The chemical problem at this site is how to cover a surface that mixes aromatic and aliphatic side chains with carboxylates, spread over helices, strands and loops. Burying the greasy parts pays, while burying a charge without a partner costs. The target is an ApaG domain-containing protein from Commensalibacter, and the binder is a helical miniprotein of 73 residues. Every structure and binding effect here is computed, and none is measured.

Target sequence: MDYQIPPLLFSSITKKDKEQYRDLYEDFFVFKTMSHNVHIAIYPSWLEEYSYPRRNIYSWTYHVCIENHNKTPIYILNKTWNIIKENNQVTTIDTKLVIDDVAKVNPNEVCEYTSCITLNTSSNIVKGHFRITDDTGQILNIDIPSFTLDNPYDFYSVN

Starting binder: MSKELDKLFKKLEKALKKRNIPDDVLNKAKEIKEKYKDEIEKLGFSEEAFIKKIKLFWQMIDDIINLVKESQK

Each mutant is built on, and compared with, the best design so far, which I call the incumbent. Substitutions are always in the binder.

The first mutant changes lysine 3 to asparagine, leucine 16 to tryptophan and arginine 19 to lysine. Once these are made, the binder is predicted to grip far more loosely than the starting design. Binder Lys3 and Arg19 originally form salt bridges with target Glu48 and Asp23, while Leu16 only grazes target Leu24. The mutant has no reliable placement on the target, so there are no new contacts to explain the drop.

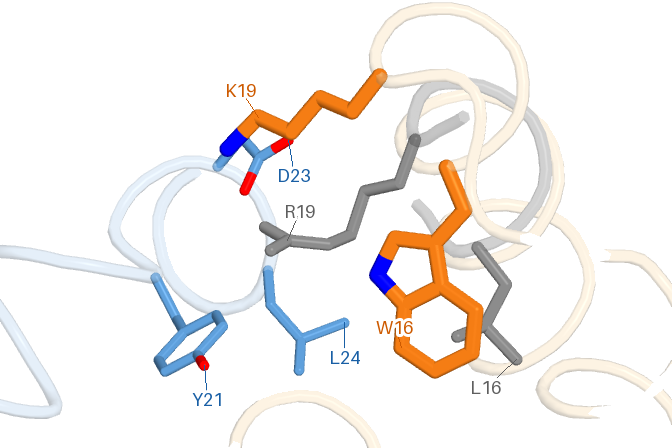
Arginine 19 to lysine and leucine 16 to tryptophan, overlaid on the earlier pose near target Tyr21, Asp23 and Leu24, with old side chains gray, new ones orange and target residues blue. These views use one predicted model apiece and draw its polar contacts as dashes; the text goes by what most predictions agree on, which may be fewer bonds.

Relative to the incumbent, serine 2 to asparagine, alanine 15 to arginine and phenylalanine 50 to histidine make a much poorer predicted binder. In the incumbent, Ser2 skims target Glu49, Ala15 rests on target Leu24, and Phe50 lies against target Leu47, Glu49 and Tyr50. Polar replacements may suit the latter two positions badly, but again the pose is too uncertain to tell.

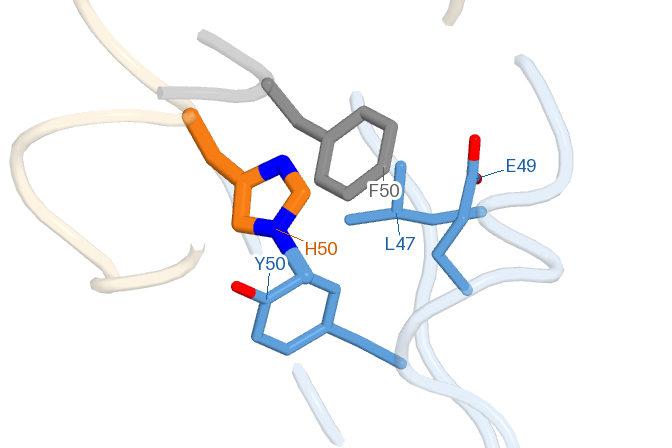
Phenylalanine 50 to histidine beside target Leu47, Glu49 and Tyr50.

Under lysine 55 to serine and tryptophan 58 to phenylalanine, predicted affinity moves sharply upward. Ser55 gives up the lysine's contacts with target Leu8 and Phe10 and hardly reaches the surface. Phe58 keeps target Phe28, Phe29 and His63, trading Tyr25 for Tyr43, and binder Asp62 gains a salt bridge to target Lys18. Smaller side chains may let the helix seat better, though neither can be credited alone. This mutant becomes the incumbent.

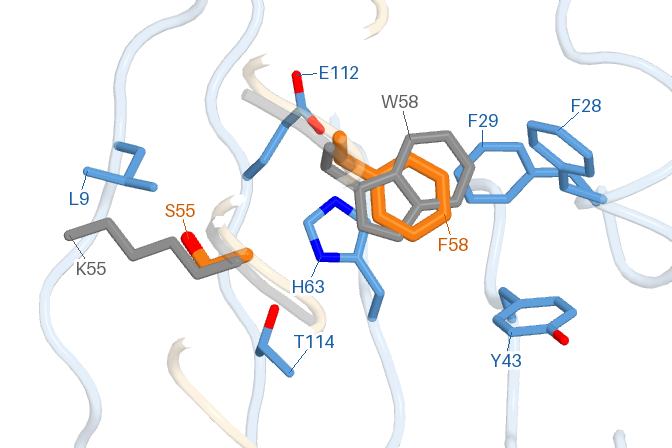
Tryptophan 58 to phenylalanine and lysine 55 to serine, with target Leu9, Phe28, Phe29, Tyr43 and His63.

Once glutamate 47 to proline, isoleucine 51 to alanine and aspartate 62 to tryptophan are made, the binder is expected to grip more tightly. Pro47 keeps target Tyr50 and Cys116, and proline is generally tolerated at the start of a helix. Ala51 retains target Thr114, trading Ser115 and Cys116 for Ile5. Trp62 forfeits the aspartate's salt bridge and its hydrogen bond to target Ser11, but spreads over target Phe10, Ile13, Tyr25 and Val110 and hydrogen bonds to Glu112. Replacing a like charge near that glutamate with a donor plausibly helps. All three substitutions are carried forward.

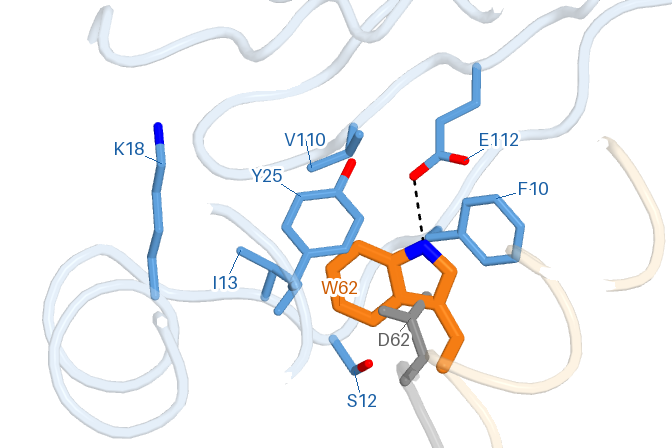
Aspartate 62 to tryptophan among target Phe10, Ile13, Lys18, Tyr25, Val110 and Glu112.

Relative to this new incumbent, leucine 8 to isoleucine, isoleucine 54 to leucine and lysine 69 to alanine give a poorer predicted binder. Ile8 still meets target Phe28 and Tyr43, and Leu54 adds Tyr43 to its neighbours His63 and Thr114. Ala69 keeps target Tyr21 but loses the salt bridge to Asp17, the most visible cost, although the isomer swaps could also matter.

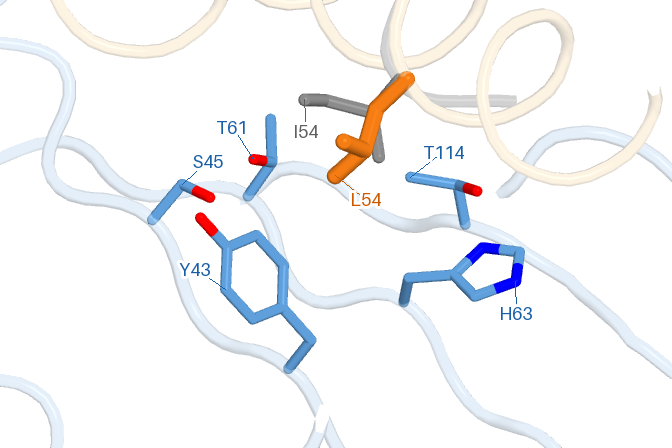
Isoleucine 54 to leucine near target Tyr43, His63 and Thr114.

Under alanine 51 to serine, isoleucine 54 to alanine and isoleucine 65 to valine, computed affinity falls steeply. Ser51 exchanges contact with target Ile5 and Thr114 for a hydrogen bond to the Cys116 backbone. Ala54 touches target Thr61 in place of His63 and Thr114, and Val65 no longer reaches target Tyr25. The new hydrogen bond apparently cannot pay for the lost packing.

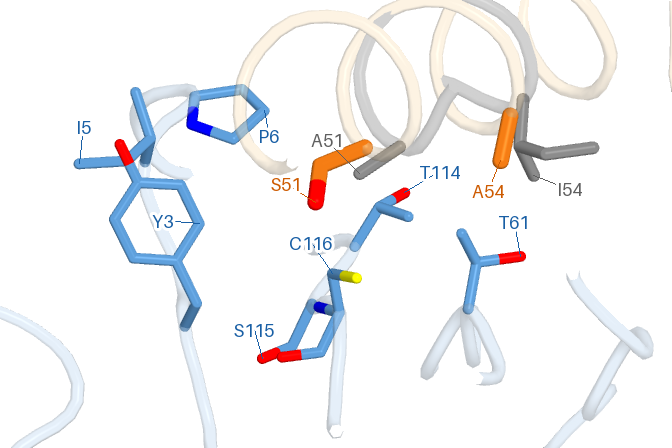
Alanine 51 to serine and isoleucine 54 to alanine, with target Ile5, Thr61, Thr114 and Cys116.

With alanine 51 to threonine, lysine 52 to arginine and isoleucine 65 to methionine in place, the modelled grip is looser than the incumbent's. Thr51 lies along target Thr114, Ser115 and Cys116, and both it and Arg52 lose target Ile5. Met65 adds target Arg22 to the isoleucine's partners. Binder Ile54 also leaves target His63, suggesting that the helix sits a little differently.

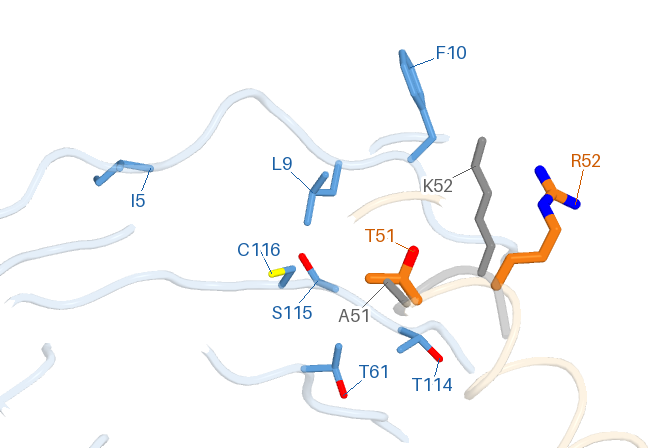
Alanine 51 to threonine and lysine 52 to arginine near target Ile5, Thr114, Ser115 and Cys116.

Compared with the incumbent, proline 47 to tyrosine and alanine 51 to tyrosine yield a far poorer predicted binder. Both rings find new target partners: Tyr47 reaches Tyr3 and hydrogen bonds to Thr118, while Tyr51 reaches Gln4, Thr61 and Cys116. Yet binder Ile54 loses target His63, and binder Lys3 loses its salt bridge. I infer that the added bulk disturbs the fit elsewhere.

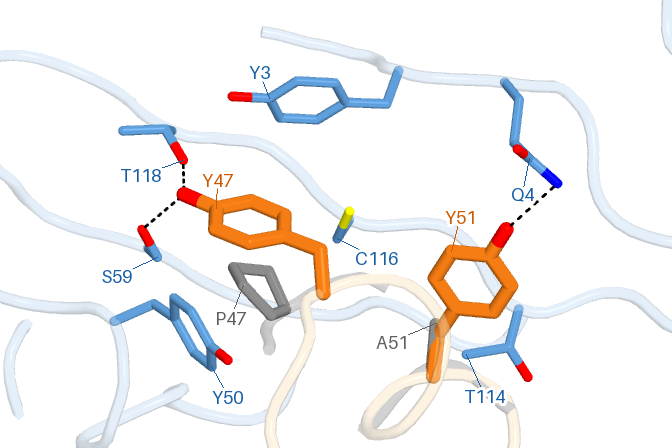
Proline 47 to tyrosine and alanine 51 to tyrosine, with target Tyr3, Gln4, Tyr50, Cys116 and Thr118.

Under arginine 19 to methionine and tryptophan 62 to tyrosine, expected affinity drops a long way. Met19 retains target Tyr21 and Leu24 but cannot reproduce the salt bridge to Asp23 or the hydrogen bond to the Gln20 backbone. Tyr62 keeps target Phe10, Ile13 and Tyr25, hydrogen bonding to the last, but misses Val110 and Glu112. An aromatic ring alone may not replace the indole's breadth and donor geometry.

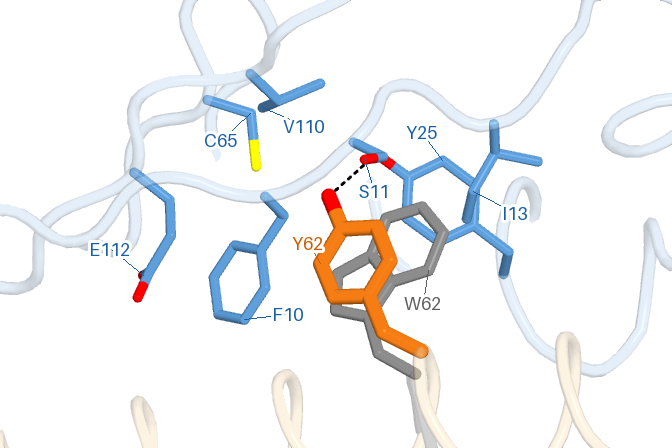
Tryptophan 62 to tyrosine beside target Phe10, Ile13, Tyr25, Val110 and Glu112.

Once leucine 8 to tryptophan, proline 47 to valine and isoleucine 54 to alanine are made, the predicted grip is much looser. Trp8 holds target Phe28 but loses Tyr43, and Ala54 again leaves target His63 and Thr114 for Thr61. Val47 keeps the proline's partners and adds target Tyr3. Both mutants with Ala54 fare badly, consistent with an underfilled space, though other substitutions accompany it each time.

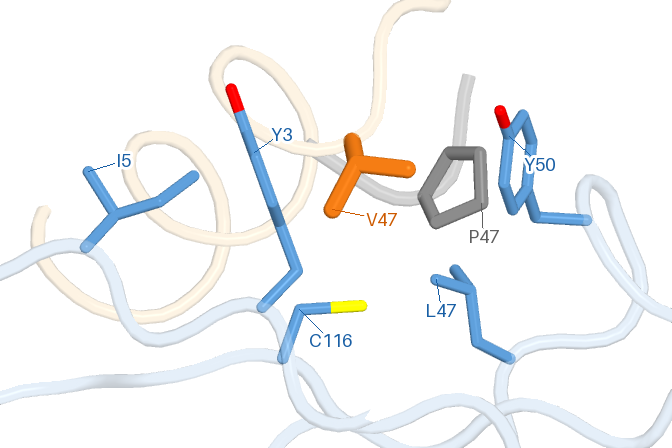
Proline 47 to valine near target Tyr3, Tyr50 and Cys116.

Relative to the incumbent, leucine 8 to isoleucine, isoleucine 54 to leucine and asparagine 66 to glutamate make a poorer modelled binder. Ile8 and Leu54 make the same contacts as when they were tried earlier, and position 66 goes from no stable contact to brushing target Ile13. Binder Lys69 is intact this time, which casts suspicion on the shared isomer swaps. Branching may matter, but the contacts show no clear defect.

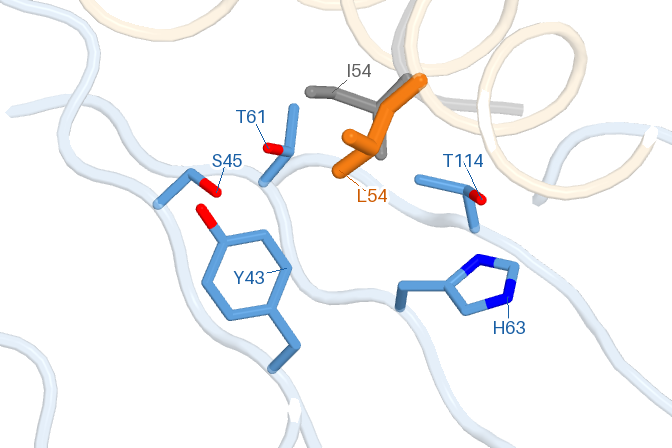
Isoleucine 54 to leucine with target Tyr43, Thr61, His63 and Thr114.

Under glutamate 4 to glutamine, alanine 15 to valine and isoleucine 65 to valine, predicted affinity moves far downward. Gln4 turns a glancing contact into a hydrogen bond with the target's Trp46 backbone, and Val15 shifts from target Asp23 to Leu24. Val65 keeps target Leu24 but loses Tyr21 and Tyr25. Valine may simply be too short to span those rings.

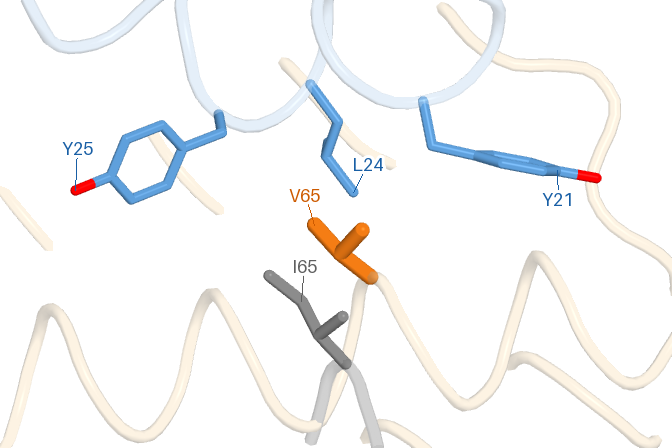
Isoleucine 65 to valine facing target Tyr21, Leu24 and Tyr25.

After alanine 51 to asparagine and glutamine 59 to phenylalanine, the binder is expected to hold on far more loosely. Asn51 leaves target Ile5 and lies along Thr114, Ser115 and Cys116, while Phe59 moves from target Leu8 to Leu9. Binder Ser55 gains a hydrogen bond to target Thr114. The amide at 51 shows no such partner, so stripping its water may be costly.

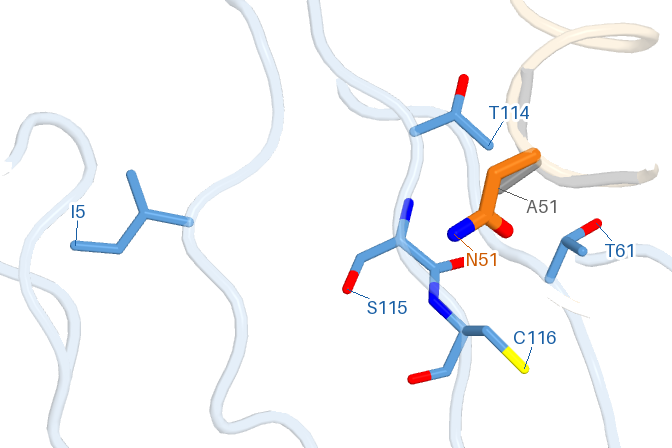
Alanine 51 to asparagine beside target Ile5, Thr114, Ser115 and Cys116.

Against the incumbent, arginine 19 to glutamate and asparagine 66 to methionine give a weaker predicted binder. Position 66 makes no lasting contact either way. Glu19 loses the arginine's ties to target Gln20, Tyr21 and Asp23 and only grazes Leu24, and binder Trp62 loses its hydrogen bond to target Glu112. Reversing the charge near Asp23 is the likelier cause.

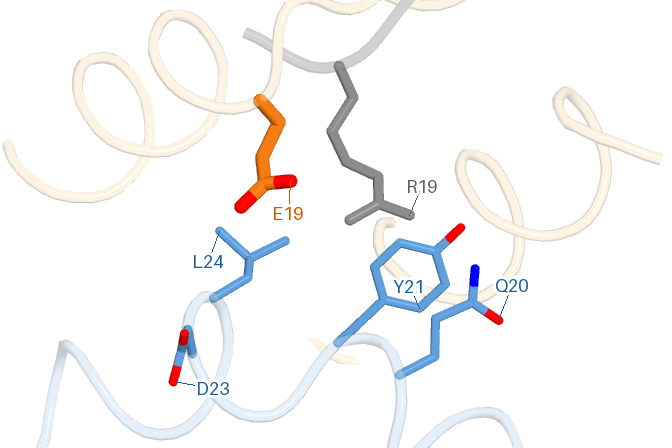
Arginine 19 to glutamate near target Gln20, Tyr21, Asp23 and Leu24.

Under leucine 8 to phenylalanine and glutamine 72 to valine, computed affinity declines sharply. Phe8 keeps target Tyr43 but loses Phe28, the reverse of Trp8, so a ring here seems unable to meet both as leucine does. Val72 gives up the glutamine's hydrogen bonds to target Gln20 and Tyr21, and the salt bridge from binder Lys3 also goes.

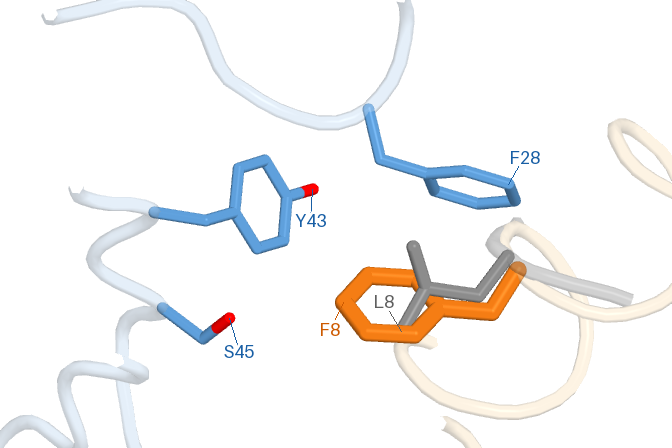
Leucine 8 to phenylalanine with target Phe28, Tyr43 and Ser45.

Once lysine 11 to glutamate and phenylalanine 58 to isoleucine are made, the modelled grip becomes far looser. Binder Lys11 lies across target Asp27 and Phe28 and hydrogen bonds to the Asp27 backbone, whereas Glu11, plausibly repelled, makes no stable contact. Ile58 keeps only target His63, losing Phe28, Phe29 and Tyr43. A branched aliphatic appears a poor match for that aromatic cluster.

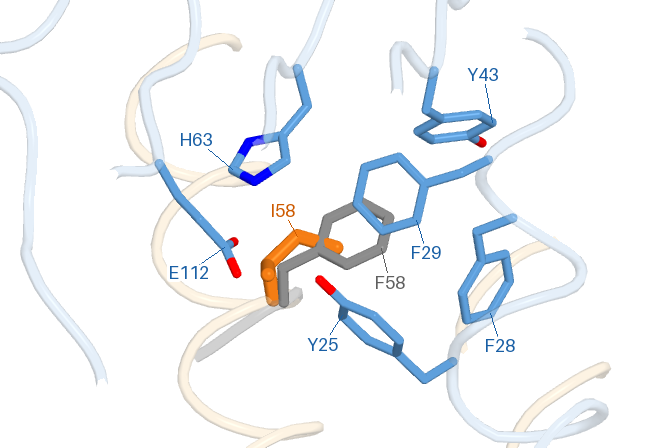
Phenylalanine 58 to isoleucine among target Phe28, Phe29, Tyr43 and His63.

Relative to the incumbent, phenylalanine 50 to leucine and tryptophan 62 to lysine produce a much poorer predicted binder. Leu50 keeps target Leu47 and trades Thr61 for Tyr50. Lys62 forms a salt bridge with target Glu112 and still touches Tyr25, but abandons Phe10, Ile13 and Val110. Pairing the charge probably does not make up for uncovering that greasy patch.

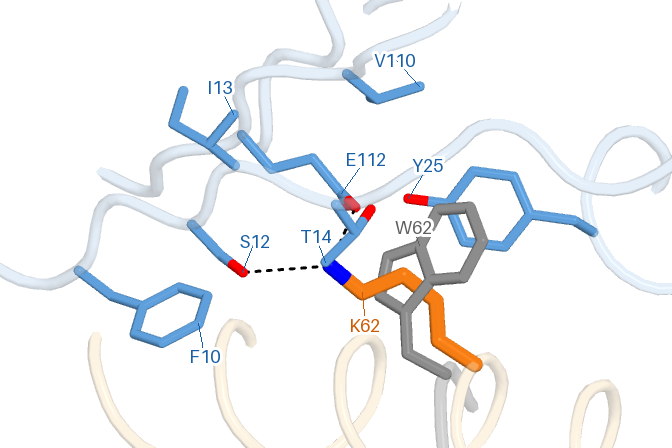
Tryptophan 62 to lysine with target Phe10, Ile13, Tyr25, Val110 and Glu112.

Under arginine 19 to valine and glutamate 48 to aspartate, expected affinity moves downward. Binder Asp48 touches target Tyr3 just as the glutamate does. Val19 keeps only target Leu24, and binder Pro47, Ala51 and Ile65 lose some packing too. The missing polar contacts of the arginine again offer a plausible explanation.

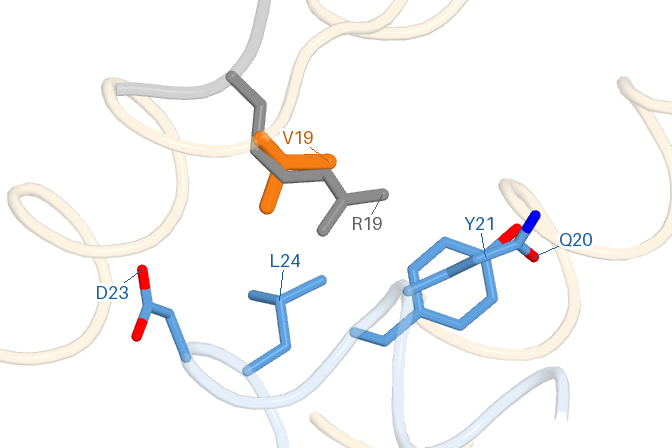
Arginine 19 to valine beside target Gln20, Tyr21, Asp23 and Leu24.

With glutamate 4 to alanine, lysine 11 to tryptophan and proline 47 to arginine made, the predicted grip is far looser. Position 4 remains marginal, and Arg47 meets the same target Tyr50 and Cys116 as proline. Trp11 stays against target Asp27 but loses the backbone hydrogen bond and Phe28, making it the most evident suspect.

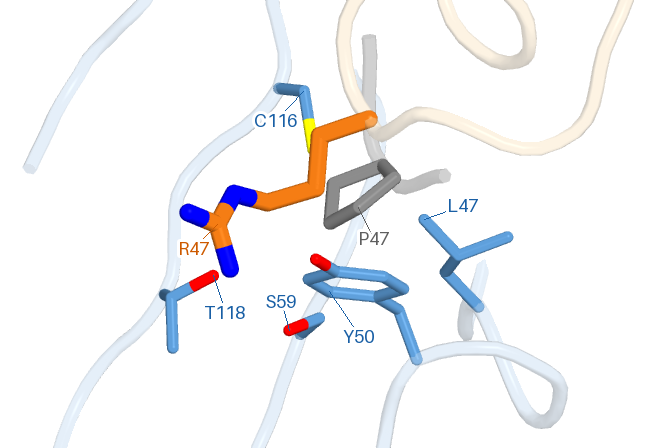
Proline 47 to arginine near target Leu47, Tyr50 and Cys116.

The overall best is therefore the fourth mutant, which carries glutamate 47 to proline, isoleucine 51 to alanine, lysine 55 to serine, tryptophan 58 to phenylalanine and aspartate 62 to tryptophan. It is predicted to bind far better than the starting design, with a confidently modelled interface.

Final binder: MSKELDKLFKKLEKALKKRNIPDDVLNKAKEIKEKYKDEIEKLGFSPEAFAKKISLFFQMIWDIINLVKESQK

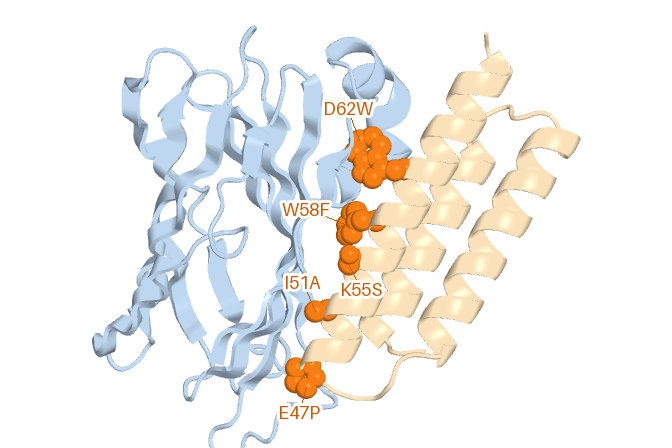
The final complex, with the target pale blue, the binder pale orange and side chains that differ from the start as orange spheres.

Since substitutions always came in groups, the preferences of single positions are inferences. The predictions favor a hydrophobic face on the binder's third helix, with each side chain sized to its place. Phe58 suits the target's cluster of Phe28, Phe29, Tyr43 and His63, while Trp62 covers target Phe10, Ile13, Tyr25 and Val110 and donates a hydrogen bond to Glu112. Binder Phe50, Ile54 and Ile65 extend that face, with Leu8 from the first helix meeting target Phe28 and Tyr43. Compact Pro47, Ala51 and Ser55 accompany them.

Around this core, the predictions favor positive charges facing the target's acids: binder Lys3 at Glu48, Lys11 at Asp27, Arg19 at Asp23 and Lys69 at Asp17. They disfavor rings at binder position 8, polar or bulky residues at 51, shorter side chains at 54 and 65, and giving up the basic residues at 11 and 19, or the indole at 62 for a new hydrogen bond or salt bridge.